The target is a DUF2017 domain-containing protein from Actinomycetes, possibly one domain of a longer chain.

Target sequence: MTFYRKGDEIVATFRPEEIDVLRMVVTQVSELVTEGLRADPVFERLFPDIYQDNPVAAAELRRYTEDDLKQAKVDAAAVVLDTLDEHTTLTVEQADAWLRAVNDVRLALGTRLEIGDDFDIEEEYEDADDERGLQISVYGYLSYLQESLIDSLT

Starting binder, 80 residues: MKYRRYYLNYDFDYFFSYAENFVHVFKALGKKQDSGDATDRLIRLYDEVVEDFYEAMNSDGHEYDKAYFRFFSERFFRLR

Computed backbone of the complex, before any changes:
Amino acid sequence: MTFYRKGDEIVATFRPEEIDVLRMVVTQVSELVTEGLRADPVFERLFPDIYQDNPVAAAELRRYTEDDLKQAKVDAAAVVLDTLDEHTTLTVEQADAWLRAVNDVRLALGTRLEIGDDFDIEEEYEDADDERGLQISVYGYLSYLQESLIDSLT
Amino acid sequence: MKYRRYYLNYDFDYFFSYAENFVHVFKALGKKQDSGDATDRLIRLYDEVVEDFYEAMNSDGHEYDKAYFRFFSERFFRLR
Repeated sequence: MTFYRKGDEIVATFRPEEIDVLRMVVTQVSELVTEGLRADPVFERLFPDIYQDNPVAAAELRRYTEDDLKQAKVDAAAVVLDTLDEHTTLTVEQADAWLRAVNDVRLALGTRLEIGDDFDIEEEYEDADDERGLQISVYGYLSYLQESLIDSLT
Repeated sequence: MKYRRYYLNYDFDYFFSYAENFVHVFKALGKKQDSGDATDRLIRLYDEVVEDFYEAMNSDGHEYDKAYFRFFSERFFRLR
């Protein structure tokens, strides 16, 4: 899969297995956003506080903003699920929603994989069991997808 | 295929999430009357975060395009 710009549109072709993986991971993040617990490390990465050194101000700001932010993330995920097809054609606004949704999935998966500064995807893949190896492969695919989509928009 | 751009010493994904939150903070403050001082402080904080991220991107020995970074800022954060 590679995104490219065709006039005012952003287009890509997906294999069935790519569609299945994307639907699964985007749905999982959308469910985490709506049902997730505040203590989950993924939730904290998806909803970072603006005031990181003032917990009282951060909590007050969350009361006013968190529901809208959750809805925006759910809406972006819905755009992906509604537009993802073997032959996908996106407006620039829909491509922006894809970027936000893919960013959320990469944050969630990266947190679960414990991605750090010295992460080497090839070394980690060789050392991983089957489940971790699959997750690393999905993370690598999402990283490629994100880069391809960004390049098509610039 | 190399994925180098997004495995650097930065959590670029986290920056995007943090920048997106500023959009929703501005919307919430715009709905509240008498929020001018809070808005000004948040604009300054946003500018600092963007500058810190930009400087770190350039100081890692990776030559990121300033236009690419500006594109992300304008696409995900429409405060200006």

The target's site is mostly helical. One part runs from Arg45 through the loop at Pro48, Ile50 and Tyr51 to the helix carrying Leu61, Thr65, Asp68, Leu69 and Lys73. Another is the helix from Asp96 to Leu107, with Leu99, Arg100, Asn103 and Arg106. The rest comprises the loop around Asp117 and the helices bearing Ile121, Ser143, Gln146, Glu147 and Ile150. Greasy patches therefore sit among charges of both signs. The binder is a three-helix miniprotein, and its long first helix supplies most of the positions discussed here.

Every structure and every outcome below comes from a prediction model, not from an experiment. Each mutant is compared with the template, the best design so far. At the outset the model cannot place the binder on the target with any certainty, so the template's contacts are unknown.

### Mutant 1: positions 13 and 14

The substitutions are glutamine in place of Asp13 and glutamate in place of Tyr14, neighbours on the binder's first helix. What the old residues touch cannot be read reliably. The modelled interaction gets weaker, and the template stays as it is. The mutant's placement is just as uncertain, so the contacts offer no explanation. What can be said is that one substitution removes a negative charge while the other trades an aromatic ring for one.

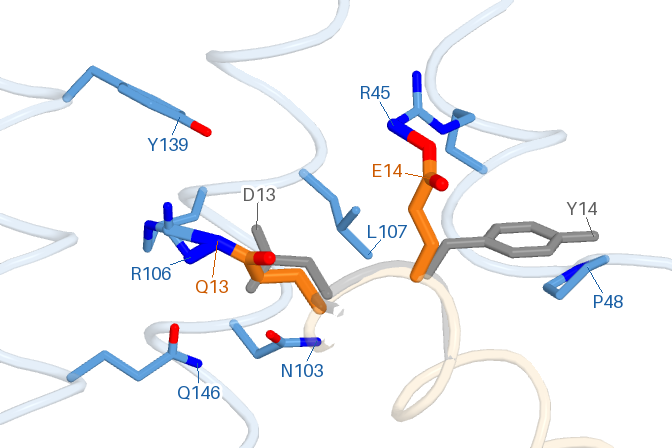
Glutamine in place of Asp13 and glutamate in place of Tyr14, near target residues including Arg45, Asn103, Arg106 and Gln146; the old side chains are gray, the new ones orange and the target's residues blue. Throughout, dashed lines are the polar contacts of just the one model drawn; the text follows the consensus of the predictions, so the two can differ.

### Mutant 2: positions 45 and 76

Here phenylalanine takes the place of Leu45 on the second helix, and alanine the place of Phe76 in a loop near the end of the chain. The template's contacts are still unknown. Again the modelled interaction weakens, and neither substitution is kept. With no reliable placement before or after, the cause stays open: one change adds an aromatic ring, the other removes one.

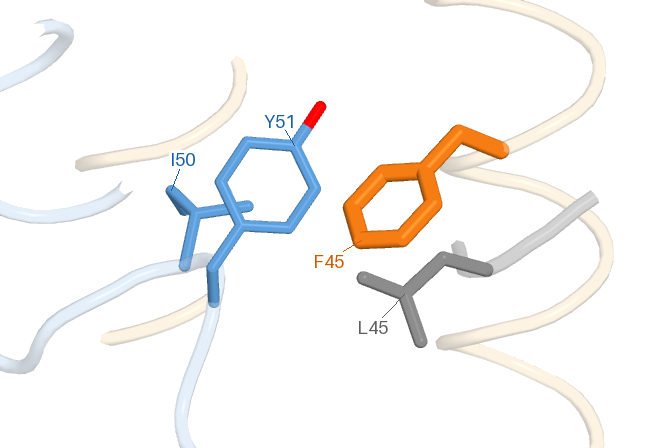
Phenylalanine in place of Leu45, near target residues Ile50 and Tyr51.

### Mutant 3: positions 17, 41 and 71

Three substitutions arrive together: asparagine in place of Ser17 on the first helix, glutamate in place of Arg41 on the second, and tyrosine in place of Phe71 on the third. The old contacts cannot be read. This time the modelled interaction gets stronger, and the mutant becomes the template.

The binder now has a readable placement. Asn17 hydrogen-bonds to the backbone of target Arg45 and Leu46 and to Lys73, and lies against Leu46 and Leu107. Tyr71 hydrogen-bonds to target Asp96 and rests on Leu99, Leu153 and Thr154. Glu41 has no lasting contact. The polar groups gained at 17 and 71 probably help, but the three changes are not separated.

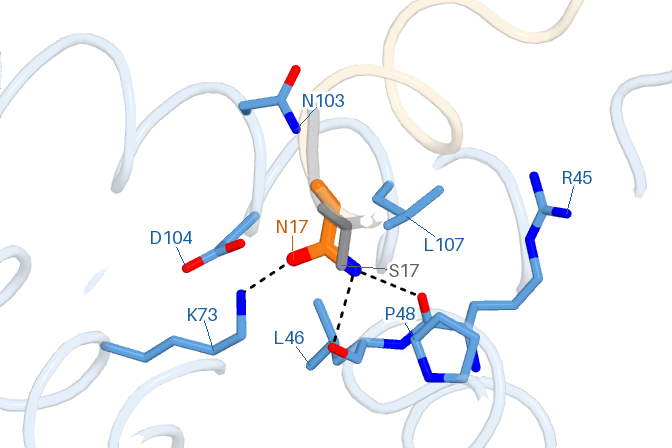
Asparagine in place of Ser17, near target residues including Arg45, Leu46, Lys73 and Leu107.

### Mutant 4: positions 9 and 28

Aspartate replaces Asn9, which only grazes target Asp117, and leucine replaces Ala28, which only grazes target Thr65. The modelled interaction is about as strong as before, and the template is retained. Asp9 still just grazes Asp117. Leu28 reaches further, covering Thr65 and Asp68, and binder His24 gains a hydrogen bond to the backbone of Asp68. The larger side chain plausibly explains the added contact at 28, yet that contact brings no overall gain.

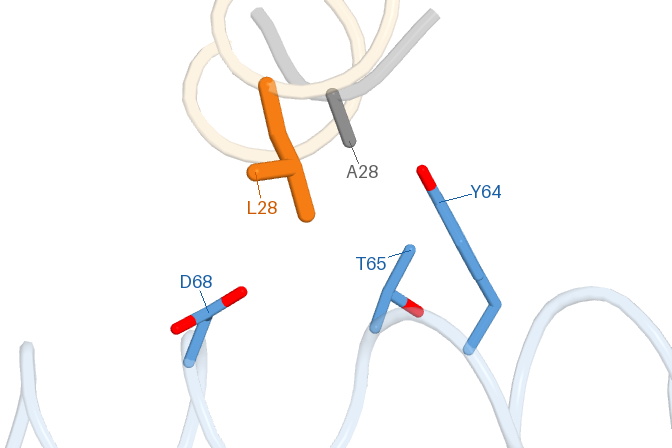
Leucine in place of Ala28, near target residues Tyr64, Thr65 and Asp68.

### Mutant 5: positions 13, 20 and 68

The substitutions are glutamate in place of Asp13, arginine in place of Glu20 and phenylalanine in place of Tyr68. In the template, Asp13 forms a salt bridge with target Arg106, bonds to Asn103 through its own backbone, and touches Leu107. Glu20 forms a salt bridge with target Arg100, and Tyr68 lies against Ile150. The modelled interaction becomes weaker, so the template is unchanged. The mutant's contacts can no longer be read with confidence. One likely contributor is charge, since arginine at 20 would face the positive Arg100.

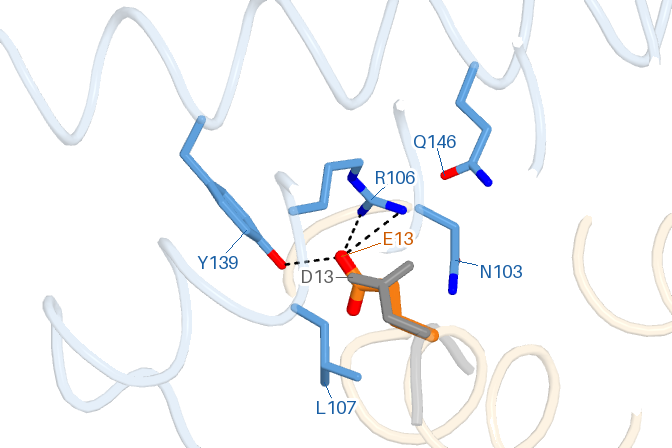
Glutamate in place of Asp13, near target residues including Asn103, Arg106, Leu107 and Gln146.

### Mutant 6: positions 14 and 16

Aspartate replaces Tyr14, which rests on target Arg45 and Pro48, and isoleucine replaces Phe16, which sits against Leu99, Arg100 and Asn103. A weaker modelled interaction follows, and neither change is carried forward. The placement is lost as well. Both substitutions remove an aromatic ring that covers the target, which may be the cost, though their shares cannot be divided.

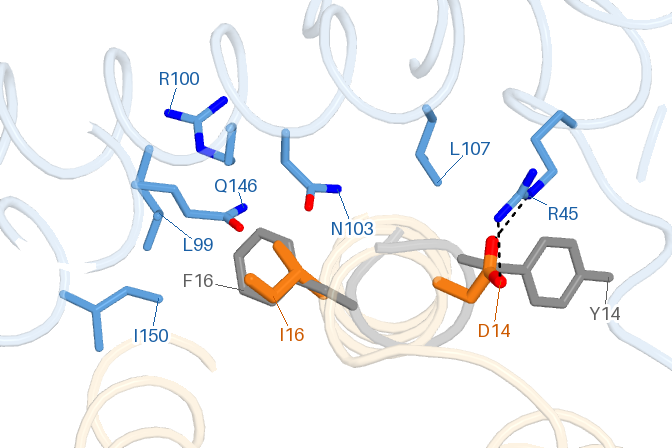
Aspartate in place of Tyr14 and isoleucine in place of Phe16, near target residues including Arg45, Leu99, Arg100 and Asn103.

### Mutant 7: positions 25 and 75

Phenylalanine stands in for Val25, which nestles against target Leu61 and Thr65. Aspartate stands in for Arg75, which forms a salt bridge with target Asp96 but also lies near the like-charged Arg100. The modelled interaction gets weaker, the template holds, and no trustworthy contacts remain. Phenylalanine may be too bulky for the space valine fills, while aspartate at 75 cannot pair with Asp96; either could contribute.

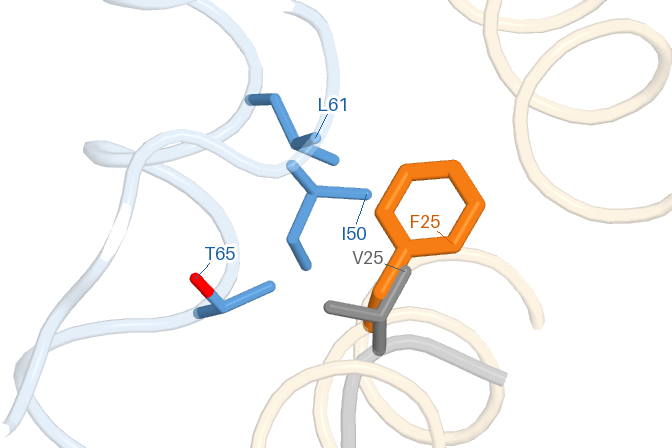
Phenylalanine in place of Val25, near target residues Ile50, Leu61 and Thr65.

### Mutant 8: positions 17 and 32

Aspartate replaces Asn17, the residue that bonds to the backbone of target Arg45 and Leu46 and to Lys73. Methionine replaces Lys32, which lies along target Tyr64. The modelled interaction weakens, and Asn17 and Lys32 remain in the template. The new contacts are unreadable. Aspartate is close to asparagine in size but charged, so a neutral side chain may suit this spot better. Nearby Lys73 could have favored the charge, however, and the change at 32 clouds the reading.

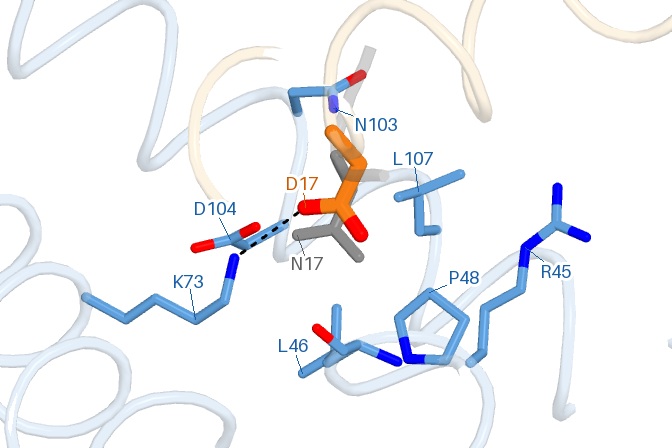
Aspartate in place of Asn17, near target residues including Arg45, Leu46, Lys73 and Leu107.

### Mutant 9: positions 1 and 16

Aspartate goes in at two places: for Met1, which has no lasting contact with the target, and for Phe16, which covers Leu99, Arg100 and Asn103. The modelled interaction becomes much weaker, and the template carries on unaltered. With the placement lost, the likeliest reason is at 16, where a small charged group replaces a large greasy one beside target Leu99.

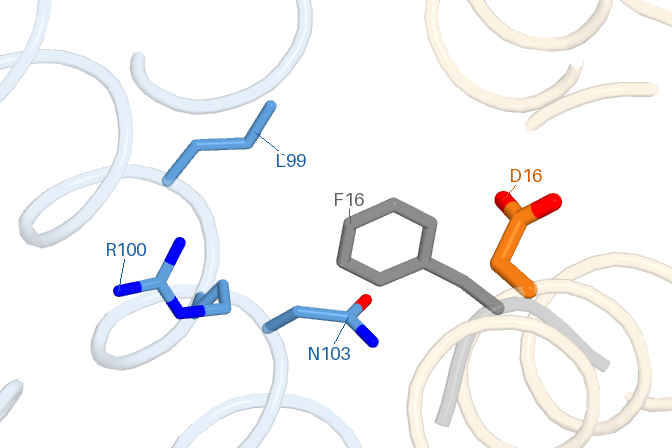
Aspartate in place of Phe16, near target residues Leu99, Arg100 and Asn103.

### Mutant 10: positions 13 and 18

Glutamate again replaces Asp13, with its salt bridge to target Arg106, and aspartate replaces Tyr18. Tyr18 rests on target Pro48 and Ile50 and hydrogen-bonds to the backbone of Ile50. The result is a much weaker modelled interaction, and the template stands. No dependable contacts survive. Aspartate offers little to the nonpolar Pro48 and Ile50, which probably matters, but the longer acid at 13 may add to the loss.

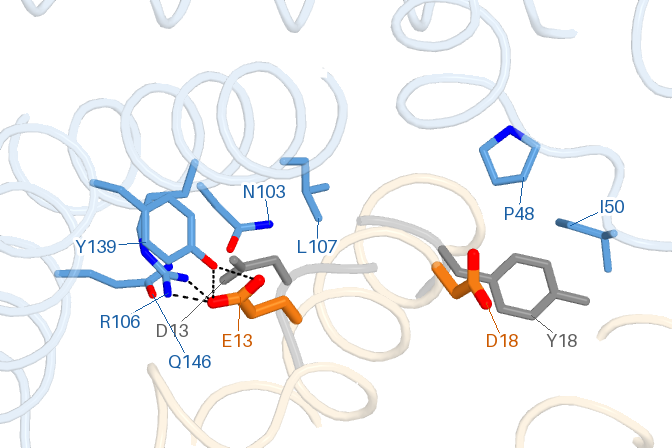
Glutamate in place of Asp13 and aspartate in place of Tyr18, near target residues including Pro48, Ile50, Asn103 and Arg106.

### Mutant 11: positions 18 and 63

Methionine replaces Tyr18, whose contacts are those just described, and arginine replaces Glu63, a loop residue with no lasting contact. The modelled interaction gets much stronger, and this mutant becomes the new template.

Met18 keeps its contact with target Pro48 but loses Ile50 and the hydrogen bond. Arg63 still touches nothing steadily. Elsewhere, binder Tyr6 now bonds through its backbone to target Ser143 and lies against Ser143 and Tyr144, while Tyr14 loses Pro48, Asn17 loses Leu46 and Tyr64 loses Glu147. Methionine is a nonpolar match for proline, but these contacts do not account for so large a gain.

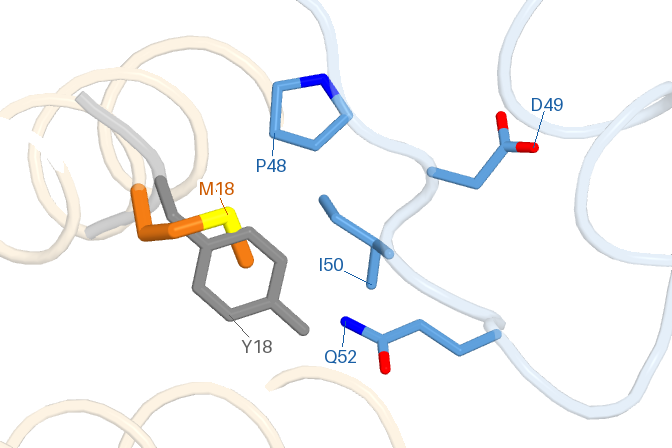
Methionine in place of Tyr18, near target residues Pro48, Asp49, Ile50 and Gln52.

### Mutant 12: positions 2, 16 and 44

Arginine replaces Lys2, isoleucine replaces Phe16 and glutamate replaces Arg44. Only Phe16 has lasting contacts, with target Leu99, Arg100 and Asn103. The modelled interaction gets much weaker, the template does not change, and the mutant's placement is uncertain. Losing the aromatic ring at 16 is the most plausible cause, because the other two positions touch nothing steadily beforehand.

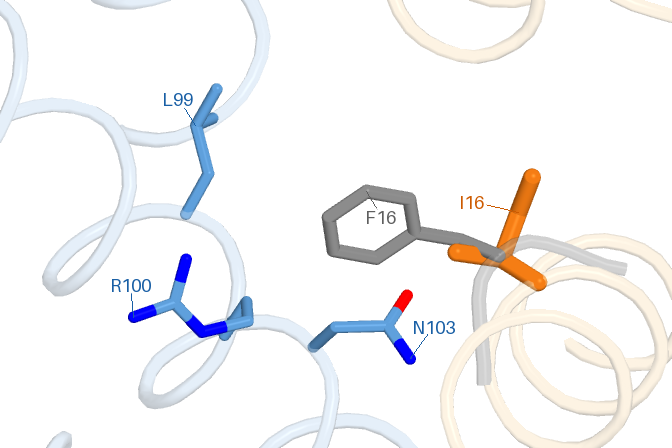
Isoleucine in place of Phe16, near target residues Leu99, Arg100 and Asn103.

### Mutant 13: positions 10, 12 and 68

Phenylalanine replaces Tyr10, which hydrogen-bonds to target Asp117 and touches Gly116. Valine replaces Phe12, which lies on Gln146 and Ile150. Tryptophan replaces Tyr68, which hydrogen-bonds to Gln146 and to the backbone of Glu147, and also covers Ile150. The modelled interaction is weaker, and all three old residues stay.

Phe10 shifts to target Leu107, Gly110 and Ile115, Val12 loses its contacts, and Trp68 keeps only Gln146 and Ile150. Tyr14 regains Pro48, while Ala28 loses Asp68 and Leu29 loses Thr65. The missing tyrosine hydrogen bonds and the smaller side chain at 12 all fit the result.

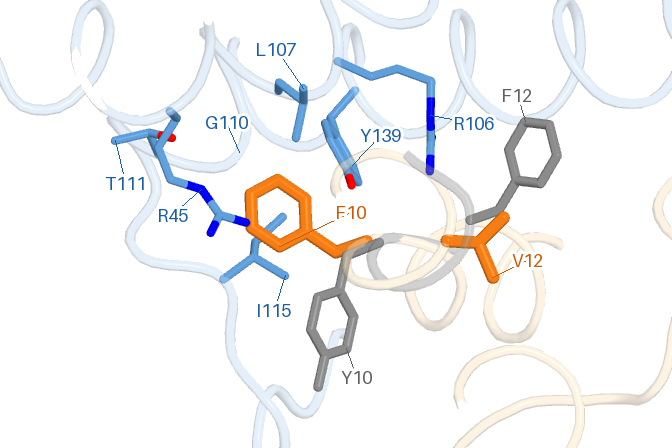
Phenylalanine in place of Tyr10 and valine in place of Phe12, near target residues including Leu107, Gly110, Ile115 and Tyr139.

### Mutant 14: positions 2 and 64

Arginine replaces Lys2 and serine replaces Tyr64; neither old residue has a lasting contact with the target. Even so, the modelled interaction weakens, and the template is kept. The new residues touch nothing steadily either. The visible losses lie elsewhere, between binder Ala28 and target Asp68 and between Leu29 and Thr65. The contacts do not show why these changes would cause them.

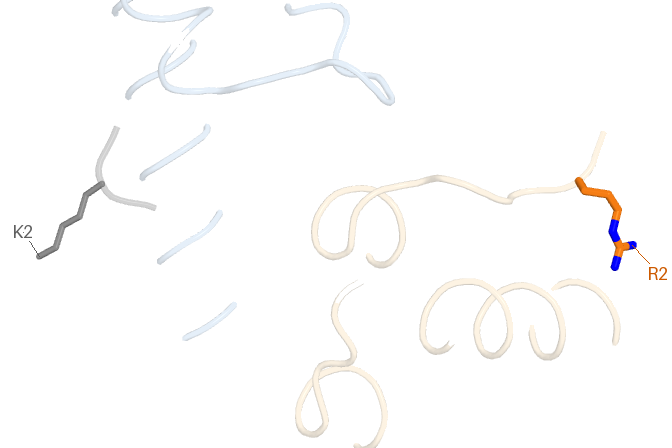
Arginine in place of Lys2, with the old binder laid onto the new pose; no target residue is close enough to be drawn.

### Mutant 15: positions 4, 39 and 45

Lysine replaces Arg4, which lies on target Ile121. Isoleucine replaces Thr39, which has no lasting contact, and alanine replaces Leu45, which covers target Tyr51. The modelled interaction gets weaker, and the template remains. Lys4 only grazes Ile121, and Ala45 only brushes Ile50. Binder Leu8 gains Phe119, but Tyr6 loses Ser143 and Tyr7 loses Gly140. Alanine is probably too small to cover Tyr51, although three changes share the result.

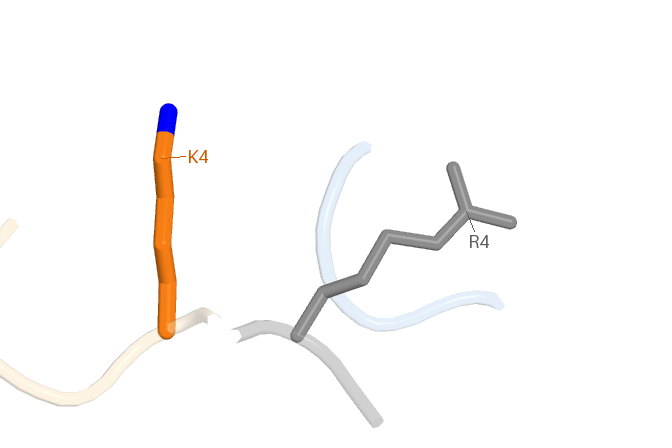
Lysine in place of Arg4, with the old binder laid onto the new pose; no target residue is close enough to be drawn.

### Mutant 16: positions 21, 28 and 38

Glutamine replaces Asn21, which hydrogen-bonds to the backbone of target Leu46 and touches Leu69. Isoleucine replaces Ala28, which lies against Thr65 and Asp68, and methionine replaces Ala38, which grazes Tyr51. The modelled interaction is essentially unchanged, and the template is not replaced. Gln21 bonds to the backbone of target Pro48 instead and keeps Leu69; Ile28 keeps both partners; Met38 still only grazes the target. Tyr6 loses Tyr144 and Glu147, and Leu29 loses Leu61. Glutamine has the same polar group as asparagine, which probably helps it find a substitute bond.

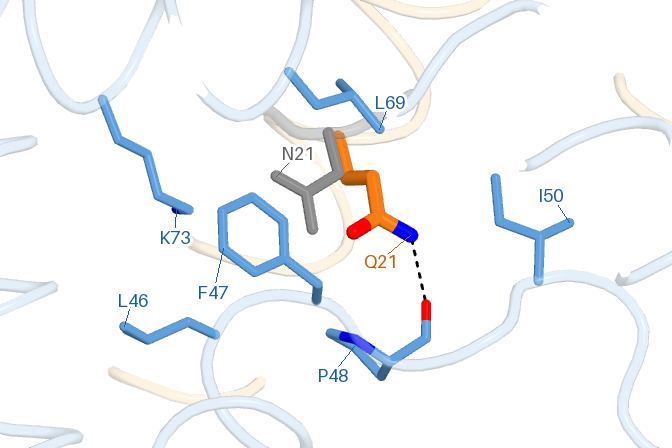
Glutamine in place of Asn21, near target residues including Leu46, Pro48, Ile50 and Leu69.

### Mutant 17: positions 41 and 42

Glutamine replaces Glu41 and isoleucine replaces Leu42, both of which lie against target Tyr51. The modelled interaction weakens, and the template keeps Glu41 and Leu42. Gln41 now only skims Tyr51, whereas Ile42 holds it and adds Leu61. Tyr10 gains Ile115 and Leu45 gains Ile50, but Tyr6 loses its backbone bond to Ser143 and its contact with Glu147, and Tyr7 loses Gly140. With gains and losses mixed, the contacts give no clear reason.

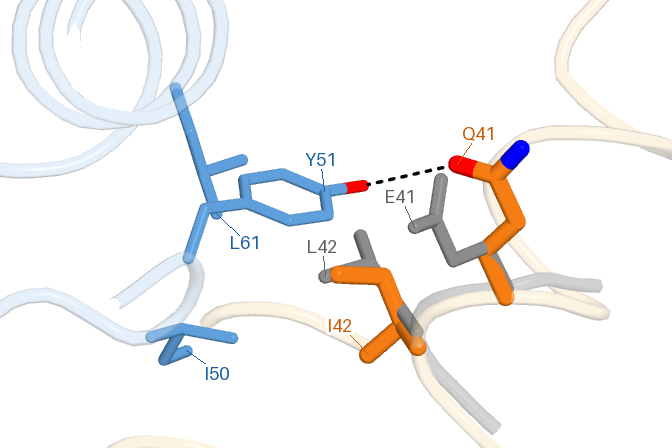
Glutamine in place of Glu41 and isoleucine in place of Leu42, near target residues Ile50, Tyr51 and Leu61.

### Mutant 18: positions 31, 58 and 64

Arginine replaces Lys31, which forms a salt bridge with target Asp68. Alanine replaces Asn58 and serine replaces Tyr64, neither of which has a lasting contact. The modelled interaction holds level, and the template stays. Arg31 keeps the salt bridge, as its positive charge would suggest. Ala58 touches nothing steadily, and Ser64 grazes Glu147. Tyr6 loses Ser143 and Glu147, and Tyr7 loses Tyr139, without an overall cost.

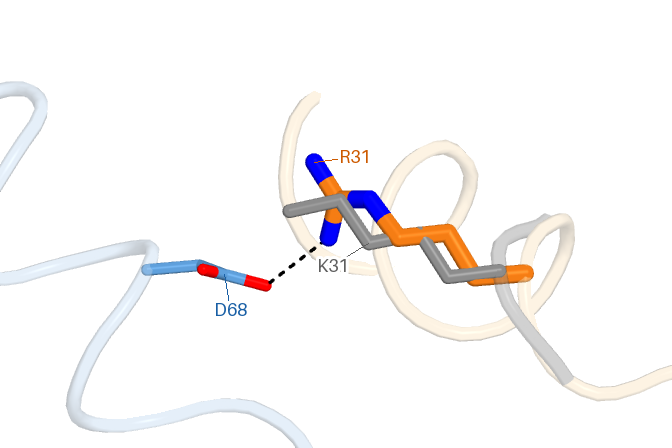
Arginine in place of Lys31, near target residue Asp68.

### Mutant 19: positions 29, 38 and 41

Isoleucine replaces Leu29, which lies on target Leu61 and Thr65. Glycine replaces Ala38, which grazes Tyr51, and arginine replaces Glu41, which covers Tyr51. The modelled interaction becomes much weaker, and the template is left as it was. Ile29 and Gly38 have no lasting contact, though Arg41 still covers Tyr51. Tyr10 gains Ile115 and Arg70 bonds to the backbone of Thr154, while Tyr6 loses its bond to Ser143 and Val25 loses Ile50 and Leu69. The differently branched side chain at 29 may fit less well, but the share of each change is unknown.

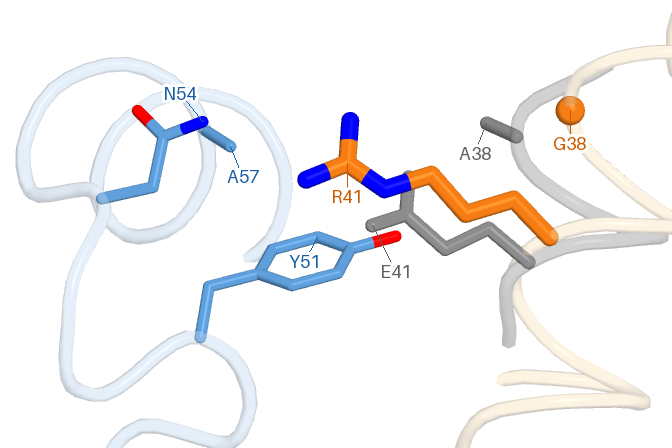
Glycine in place of Ala38 and arginine in place of Glu41, near target residues Tyr51, Asn54 and Ala57.

### The best design

The overall best is mutant 11. It differs from the starting binder by Asn17, Met18, Glu41, Arg63 and Tyr71. Its modelled interaction is much stronger than the start's, and its placement is predicted with confidence.

Final binder: MKYRRYYLNYDFDYFFNMAENFVHVFKALGKKQDSGDATDELIRLYDEVVEDFYEAMNSDGHRYDKAYFRYFSERFFRLR

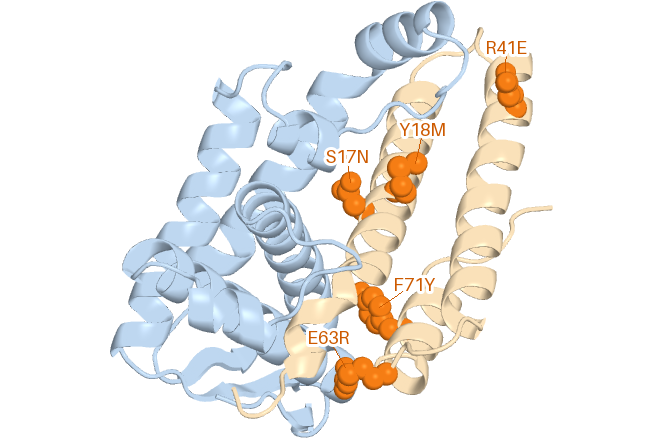
The whole final complex, with the target pale blue, the binder pale orange and the side chains that differ from the start shown as orange spheres.

### What this target wants from a binder

The predictions favor a long first helix that alternates greasy and polar contacts. Position 16 calls for a large aromatic against target Leu99, Arg100 and Asn103: isoleucine and aspartate there always accompany a weaker result, though never alone. Position 18 favors a nonpolar side chain facing Pro48, with methionine in the best design and aspartate in a much weaker one. Phe12, Val25 and Leu29 fill other greasy contacts, and the replacements tried there all come with losses.

Charge needs to match locally. Aspartate at 13 suits Arg106, and even glutamate appears only in weaker mutants. Glutamate at 20 suits Arg100, while a positive residue at 31 suits Asp68, whether lysine or arginine. Position 17 appears to prefer neutral asparagine, and position 21 accepts asparagine or glutamine. Tyrosines at 10, 68 and 71 combine ring contact with hydrogen bonds; phenylalanine at 10 or 68, and tryptophan at 68, come with weaker predictions.

On the second helix, Glu41, Leu42 and Leu45 cover target Tyr51, and the changes tried there in this template bring no gain. Position 28 is forgiving, but filling it with leucine or isoleucine does not help. The things to avoid are acids against the greasy patches, charges facing their own kind, and trimmed side chains where the target needs cover. Most of these substitutions were tested in company, so each preference is a lead to test singly, not a settled rule.